# Reshaping a nanobody against SpoVG

The target is the bacterial putative septation protein SpoVG.

Target sequence: MEITEITVSVRDEDKLKAFVNVTFDDCFVVRGMKVIKGVTGYFVSMPSRKMNDGTFRDIAHPITNEFREKLEKAVLEKYKQESRRDGRRPSKNDDEFF

Starting nanobody, numbered sequentially along the chain: EVQLVESGGGVVQPGGSLRLSCAASGFPVGSNRNYWYRQAAGIERELIAAIYLDGTTKYVDSVKGRFTISRDNSENTMYLQMNSLRAEDTGLYYCATRIFDDGGRPHIYWGQGTLVTVSS

A model of the two together, with the target as the first chain:
Amino acid sequence: MEITEITVSVRDEDKLKAFVNVTFDDCFVVRGMKVIKGVTGYFVSMPSRKMNDGTFRDIAHPITNEFREKLEKAVLEKYKQESRRDGRRPSKNDDEFF
Amino acid sequence: EVQLVESGGGVVQPGGSLRLSCAASGFPVGSNRNYWYRQAAGIERELIAAIYLDGTTKYVDSVKGRFTISRDNSENTMYLQMNSLRAEDTGLYYCATRIFDDGGRPHIYWGQGTLVTVSS
Repeated sequence: MEITEITVSVRDEDKLKAFVNVTFDDCFVVRGMKVIKGVTGYFVSMPSRKMNDGTFRDIAHPITNEFREKLEKAVLEKYKQESRRDGRRPSKNDDEFF
Repeated sequence: EVQLVESGGGVVQPGGSLRLSCAASGFPVGSNRNYWYRQAAGIERELIAAIYLDGTTKYVDSVKGRFTISRDNSENTMYLQMNSLRAEDTGLYYCATRIFDDGGRPHIYWGQGTLVTVSS
């Protein structure tokens, strides 16, 4: 399964850094991904639904760790490119541990 | 169920070497992103090295060229080889792993730490 398009809409917020849409195999799009600045650095959250008990559950997500890391790397690289284009960028240390 | 146990810390002279080990259980080290952190007295815990699922590695500038993170998937263990040690490397060294929960949020699991003292 190939990642064929990534769109990143950069935000000027402390934790929510971007909204992201990803197209797979030129035929399937997942919207509502986000770039989040978490405690241990940046990560990519999946579109999720709030459950009746107040917890969240991903509605579209990788089911292997290998693909999750492949997807995260691709999204964060695109985020870096778009952040530089907008004049916004992560700190130097954050860039080293994306 | 996730457990990480560091070993190999000790007292060493400047310029010396140590190899830290981190025995893992409850998850495969080869299928999770793994880290080494350190904490000196009075300072926040600092991320110093990472090994990614594809085997690539990253380091902070202060340890680059001197420290090497590695793993042995058959023993479910990760390592930190520390060379050319300096007094400022003194601290408590933690291995860690990142695991996503059912809600898609990452959590860091820590070992207990192993003490490294670099003194003349």

All structures and outcomes here are predictions from modelled interfaces, not measurements.

## Candidate 1

Problem: In the binder's CDR2, Tyr52 rests on target Glu69 and hydrogen-bonds to the backbone of target Phe98. In CDR3, Gly104 grazes target Asp58 and Arg68. What do Tyr52Asn and Gly104Leu do together?

Solution: Computed binding goes down sharply, and no reliable pose emerges. Losing the ring or crowding the loop could be responsible.

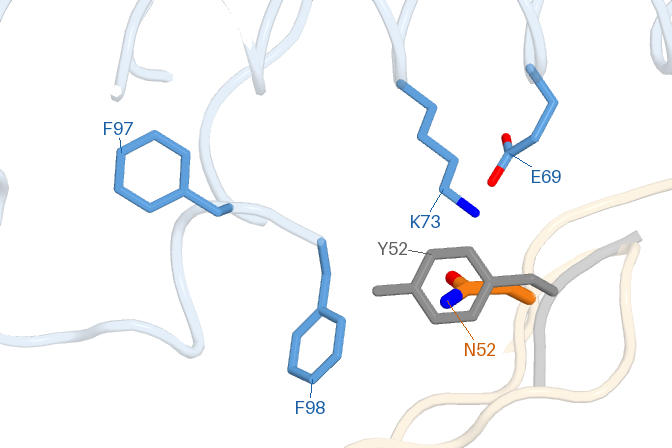
Tyr52Asn beside target Glu69, Lys73, Phe97 and Phe98, with the old side chain gray, the new one orange and the target blue. The close-ups each come from a single predicted structure, whose polar contacts are dashed; some don't hold up in repeat predictions, and the text doesn't count them.

## Candidate 2

Problem: Asn32 in CDR1 only brushes target Asn65, as Arg105 in CDR3 does target Ser45. How do Asn32His and Arg105Gln fare?

Solution: The pair is predicted to stabilize the complex and is carried forward in the parent sequence. His32 stays peripheral, while Gln105 lies against target Phe56 and hydrogen-bonds to target Asp58. These contacts may explain the gain, though neither change is tested alone.

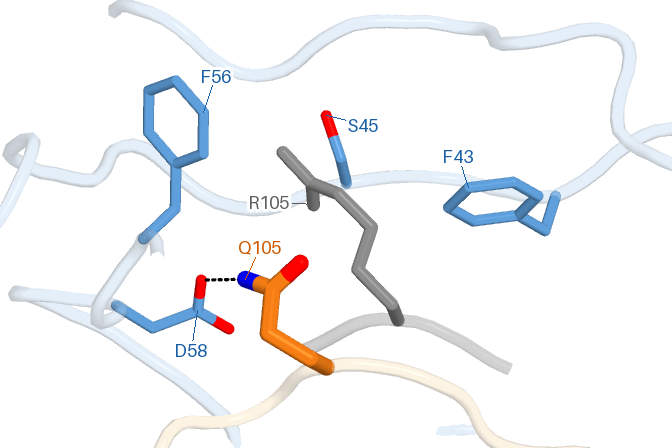
Arg105Gln with target Phe43, Ser45, Phe56 and Asp58.

## Candidate 3

Problem: Gly103 in CDR3 bonds backbone to backbone with target Asp58, which binder Gln105 also engages. What follows from Gly103Asp and Gln105His?

Solution: The candidate ranks lower. Asp103 forms a salt bridge with target Arg57, but His105 hardly reaches target Phe56, and both bonds to Asp58 disappear. The bridge apparently cannot repay those losses.

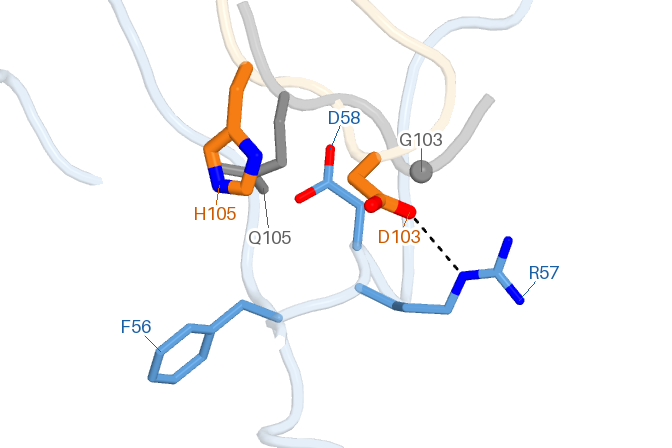
Gly103Asp and Gln105His with target Phe56, Arg57 and Asp58.

## Candidate 4

Problem: Take the same two partners of target Asp58. What if the changes are Gly103Ser and Gln105Arg?

Solution: Computed binding holds about level, and the parent sequence stays. Ser103 skims target Phe56 and Asp58, and Arg105 finds no lasting partner. New packing of binder Ala50 and Lys58 on target Phe97 may compensate, or Gln105 may matter less than its contacts suggest.

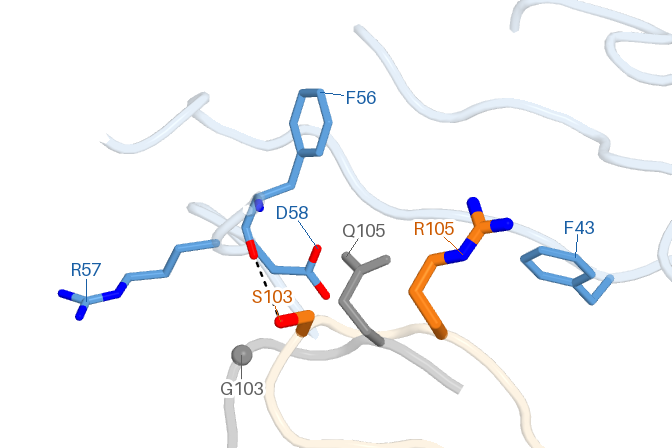
Gln105Arg and Gly103Ser with target Phe43, Phe56, Arg57 and Asp58.

## Candidate 5

Problem: The ring of Phe100 in CDR3 lies against target Arg68. How does Phe100Glu compare?

Solution: It is a far poorer predicted binder, with no dependable pose. Although glutamate could pair with arginine, it likely sacrifices packing and brings negative charge near target Glu69 and Glu72.

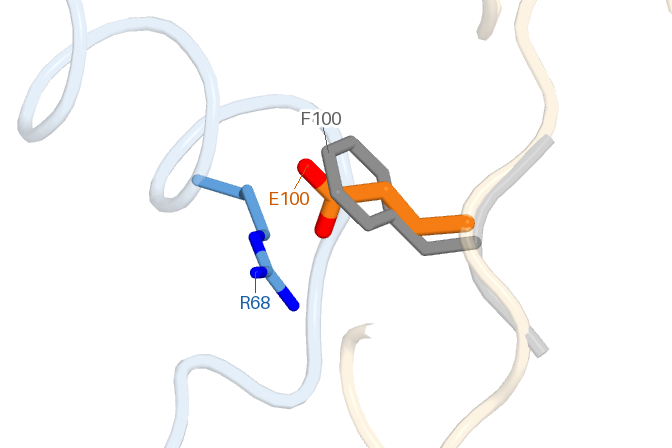
Phe100Glu laid onto the parent's pose, beside target Arg68.

## Candidate 6

Problem: Binder Gly103 holds target Asp58 through the backbone alone. What does Gly103Tyr do?

Solution: The rank is about the same, and the change is not kept. Tyr103 preserves the backbone bond and adds packing and a hydrogen bond with target Arg57. Other packing appears at target Thr40 and Phe97, but binder Thr56 loses its bond to target Lys73, so gains and losses may cancel.

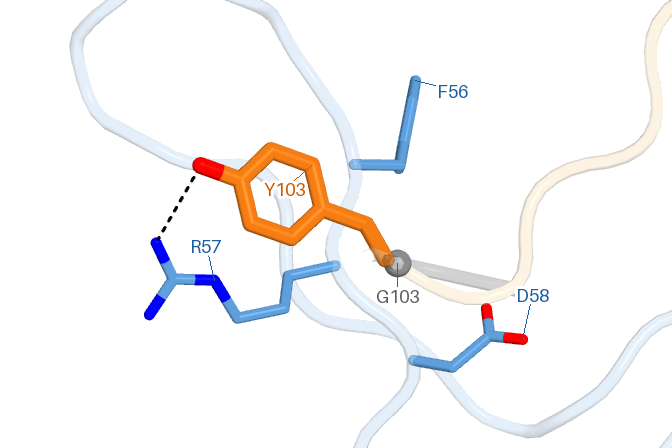
Gly103Tyr with target Phe56, Arg57 and Asp58.

## Candidate 7

Problem: Leu53 in CDR2 nestles against the target's helical Asn65, Glu66 and Glu69, and its backbone bonds to Glu69. What happens with Leu53Lys?

Solution: The change is predicted to destabilize the complex greatly, leaving no trustworthy pose. Despite its acidic groups, this patch seems to favor leucine's branched, nonpolar shape over a flexible positive side chain.

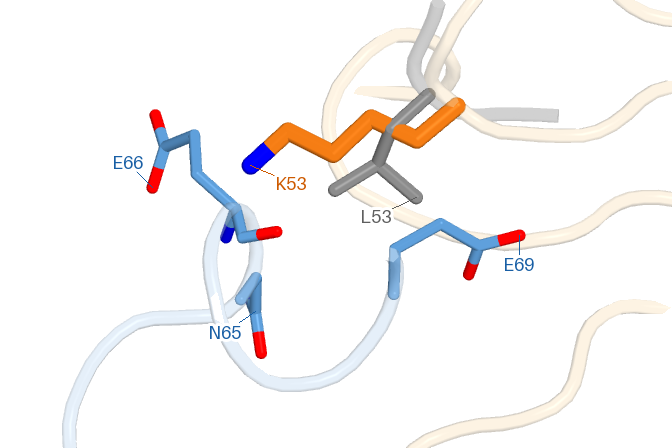
Leu53Lys with target Asn65, Glu66 and Glu69.

## Candidate 8

Problem: In the parent sequence, Tyr52 contacts target Glu69, Lys73 and Phe98, and the Gly104 backbone bonds to target Arg68. Where do Tyr52Trp and Gly104Leu rank?

Solution: They rank lower. Trp52 hydrogen-bonds to Glu69 and still meets Lys73 and Phe98, but Leu104 loses the Arg68 bond. Binder Leu53 and Thr56 also lose hydrogen bonds, suggesting that added bulk at either site disturbs the fit.

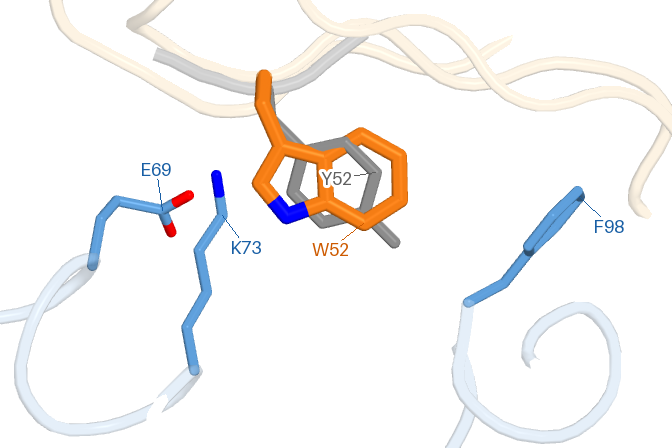
Tyr52Trp with target Glu69, Lys73 and Phe98.

## Candidate 9

Problem: In CDR2, Asp54 forms a salt bridge with target Lys73 but sits near the like charge of target Glu69. Binder Thr56 hydrogen-bonds to the same lysine. What is the net effect of Asp54Gln and Thr56Tyr?

Solution: Computed binding goes down. Gln54 merely grazes Glu69, Tyr56 has no stable partner, and binder Tyr52 also leaves Lys73. Releasing that lysine probably costs more than easing the repulsion returns.

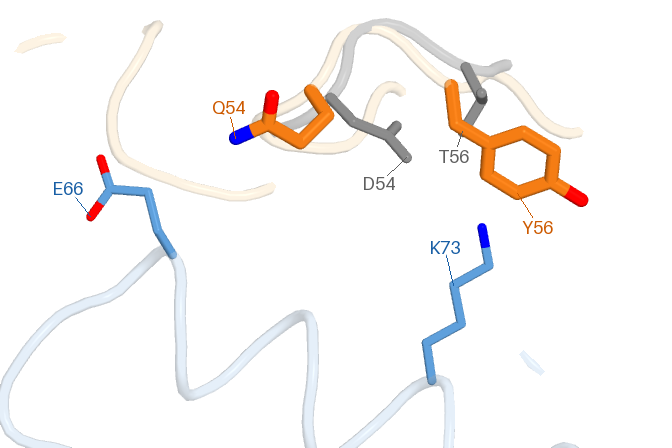
Asp54Gln and Thr56Tyr with target Glu66 and Lys73.

## Candidate 10

Problem: Return to binder Phe100, which leans on target Arg68. What does Phe100Ala do?

Solution: This is a poorer predicted binder. Ala100 scarcely reaches Arg68, the pose shifts, and binder Tyr52 comes away from target Glu69 and Lys73. A methyl group is probably too short to brace the loop here.

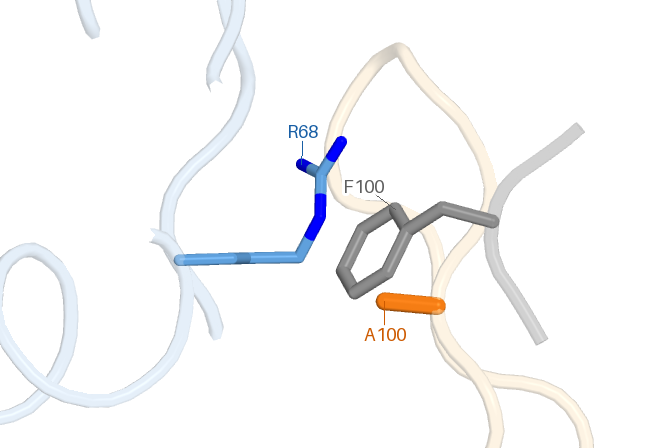
Phe100Ala with target Arg68.

## Candidate 11

Problem: Tyr35 in CDR1 has no consistent target contact, whereas binder Tyr52 touches target Glu69, Lys73 and Phe98. What comes of Tyr35Leu with Tyr52Ala?

Solution: The pair is predicted to destabilize the complex. Leu35 remains unengaged, and Ala52 keeps only a faint touch on Glu69. Binder Lys58 picks up target Phe97 and Phe98, but that seems insufficient to replace the ring at 52.

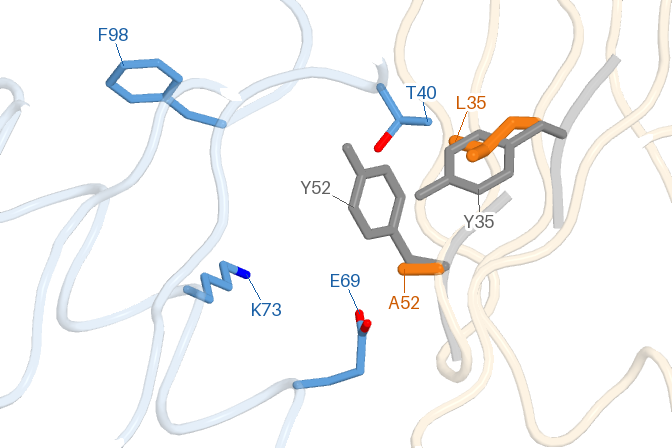
Tyr52Ala and Tyr35Leu with target Thr40, Glu69, Lys73 and Phe98.

## Candidate 12

Problem: Ser31 in CDR1 bonds through its backbone to target Asn65, while binder Phe100 meets target Arg68. How do Ser31Lys and Phe100Tyr compare?

Solution: Computed binding is essentially unchanged, and neither is retained. Both contacts survive, and Lys31 adds a salt bridge with target Glu66. The loss of binder Pro106's packing on target Phe43, and of binder Thr56's bond to target Lys73, may offset it.

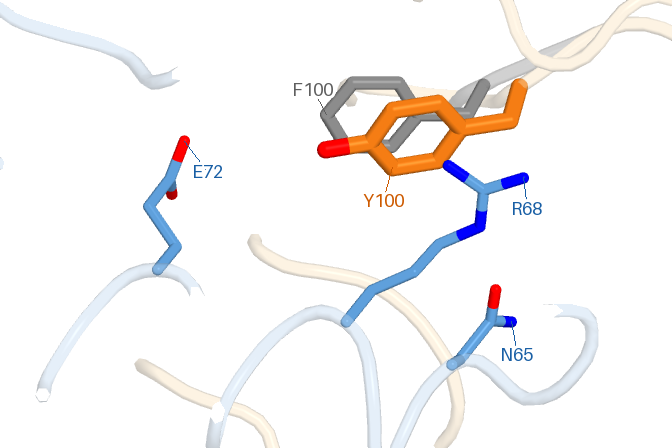
Phe100Tyr with target Asn65, Arg68 and Glu72.

## Candidate 13

Problem: Binder Phe100 offers target Arg68 a nonpolar ring. What happens with Phe100Gln?

Solution: Computed binding goes up, and this becomes the parent sequence. Gln100 still lies along Arg68 and hydrogen-bonds to target Glu72. Nearby, binder Asp102 engages target His61 and Arg68, and binder Gly103 bonds to the backbone of target Met46. The neutral amide plausibly supplies the reach alanine lacks without glutamate's charge.

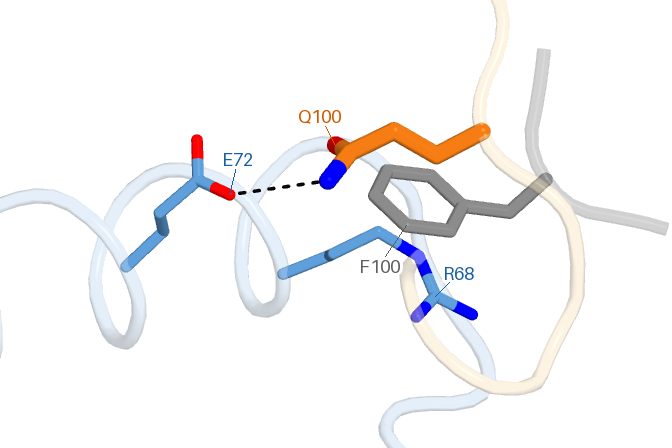
Phe100Gln with target Arg68 and Glu72.

## Candidate 14

Problem: Binder Leu53 covers target Asn65, Glu66 and Glu69, and binder Gln105 now rests on target Phe43. What do Leu53Thr and Gln105Phe bring?

Solution: The candidate ranks far lower and cannot be placed with confidence. Given the Leu53Lys result, losing leucine is a reasonable suspect, but Phe105 may contribute too.

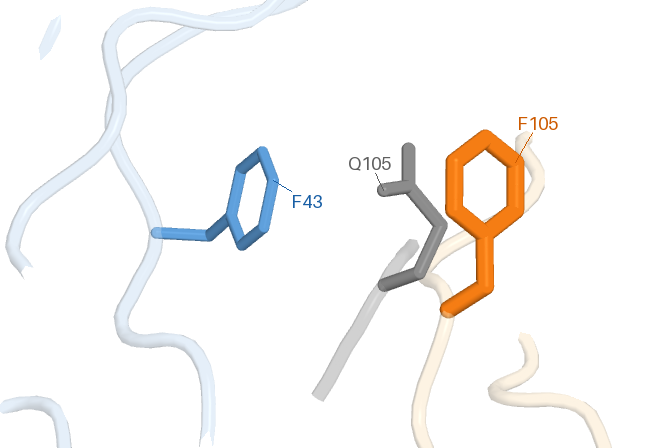
Gln105Phe laid onto the parent's pose, beside target Phe43.

## Candidate 15

Problem: Binder Tyr52 spans target Glu69, Lys73 and Phe98, and Pro106 in CDR3 sits on target Phe43. What about Tyr52Phe with Pro106Met?

Solution: The rank hardly moves, so the parent sequence stands. In a shifted pose, Phe52 keeps only Phe98, and Met106 meets target Arg68. Binder Gln100 trades target Arg68 and Glu72 for His61. One set of contacts seems to replace another of similar worth.

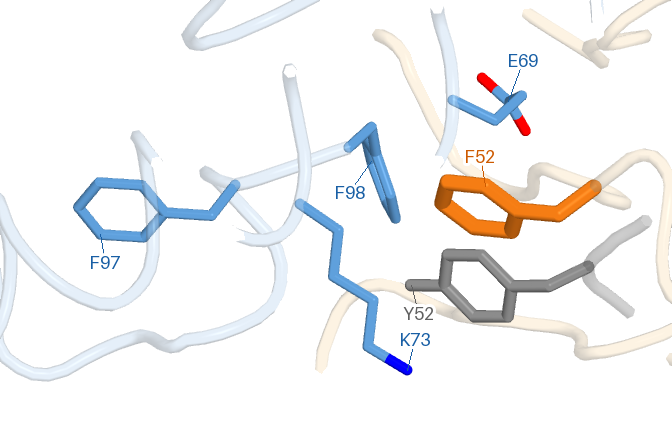
Tyr52Phe with target Glu69, Lys73, Phe97 and Phe98.

## Candidate 16

Problem: The backbone of binder Gly103 bonds to target Met46 and Asp58, while binder Pro106 touches target Phe43. How do Gly103His and Pro106Leu fare?

Solution: Computed binding goes down steeply, with no credible pose to explain why. Each position tolerates a larger residue in other candidates, so these particular side chains, or their combination, may distort the loop.

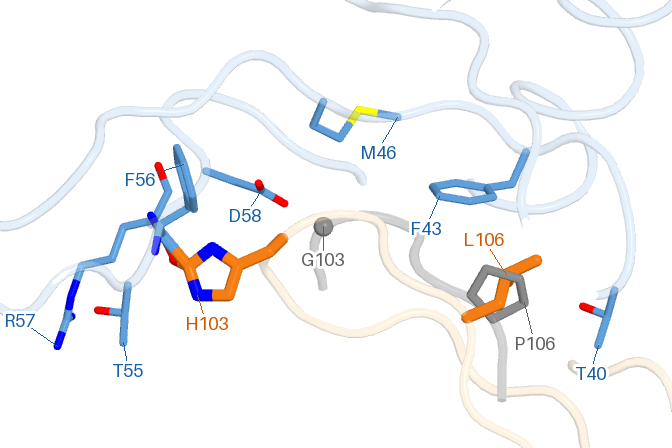
Gly103His and Pro106Leu with target residues including Phe43, Met46 and Asp58.

## Candidate 17

Problem: Binder Gln100 engages target Arg68 and Glu72, and binder Pro106 lies on target Phe43. What results from Gln100Tyr and Pro106Met?

Solution: This is a better predicted binder and the new parent sequence. Tyr100 keeps Arg68 but gives up the Glu72 bond, and Met106 keeps Phe43. The pose shifts, bringing binder Tyr35 and framework Leu47 onto target Thr40, while framework Tyr37 bonds to the backbone of target Val39. Some contacts with target Phe98 are lost.

The new seating may explain the gain. Tyr100 and Met106 each appear earlier in neutral pairs, so neither can take the credit alone.

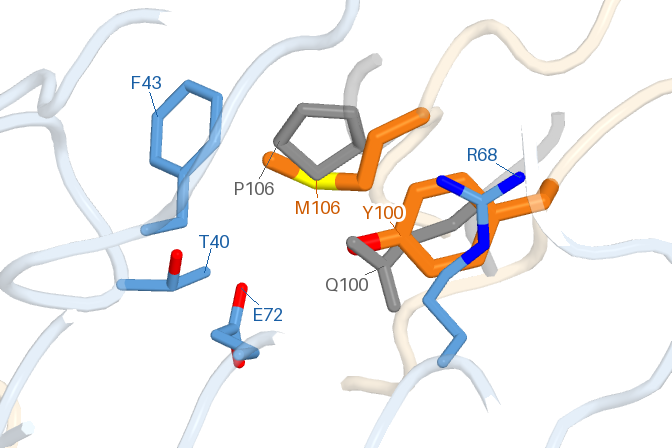
Gln100Tyr and Pro106Met with target Thr40, Phe43, Arg68 and Glu72, the old binder laid onto the new pose.

## Candidate 18

Problem: Binder Leu53 now presses against target Asn65 and Glu69. What does Leu53Pro do?

Solution: It ranks lower. Pro53 retains Glu69 but loses Asn65, probably because its compact ring cannot span the same stretch of helix.

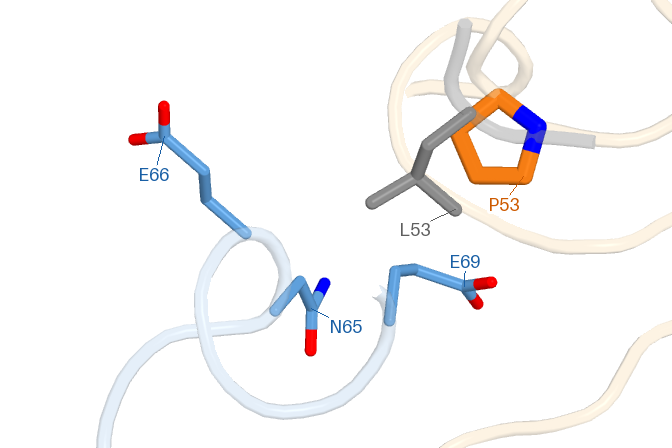
Leu53Pro with target Asn65, Glu66 and Glu69.

## What the predictions favor

Candidate 17 is the best overall. Carrying Asn32His, Phe100Tyr, Arg105Gln and Pro106Met, it ranks far higher than the start and has a confidently predicted interface.

Final sequence: EVQLVESGGGVVQPGGSLRLSCAASGFPVGSHRNYWYRQAAGIERELIAAIYLDGTTKYVDSVKGRFTISRDNSENTMYLQMNSLRAEDTGLYYCATRIYDDGGQMHIYWGQGTLVTVSS

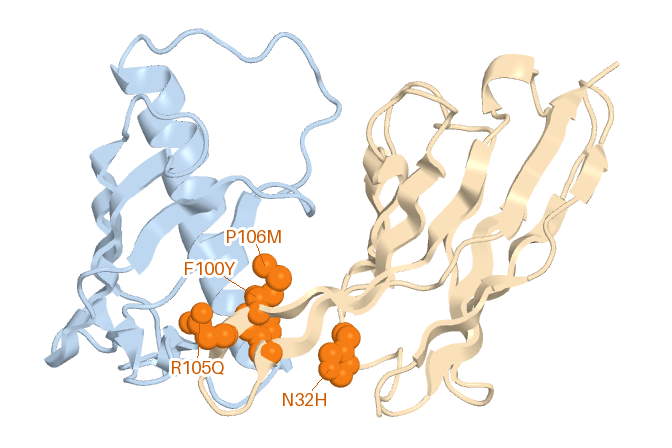
The final complex, with the target pale blue, the binder pale orange and side chains that differ from the start as orange spheres.

Against the target's helix, the predictions favor close packing alongside well-placed charge. Binder Arg33 and Arg98, never varied, form salt bridges with target Glu69 and Glu72. Leucine is preferred at binder position 53, where every candidate replacing it ranks lower. Position 100 suits an uncharged side chain long enough to lie along target Arg68, such as glutamine or tyrosine.

At the target's tail, an aromatic residue of tyrosine's size at binder position 52 appears to suit target Phe98, while binder Leu47, Ala50, Lys58 and Val60 surround target Phe97. In CDR3, the best design holds target Asp58 through the Gly103 backbone and the polar Gln105, and covers target Phe43 with the nonpolar Met106. Binder Tyr35, Leu47 and Ile108 gather on target Thr40.

The predictions argue against lysine or proline at 53 and glutamate or alanine at 100. Less certainly, because the changes come in pairs, they also disfavor small residues at 52, leucine at 104, and His103 with Leu106. An extra salt bridge is no assurance of better computed binding when existing packing or hydrogen bonds are lost.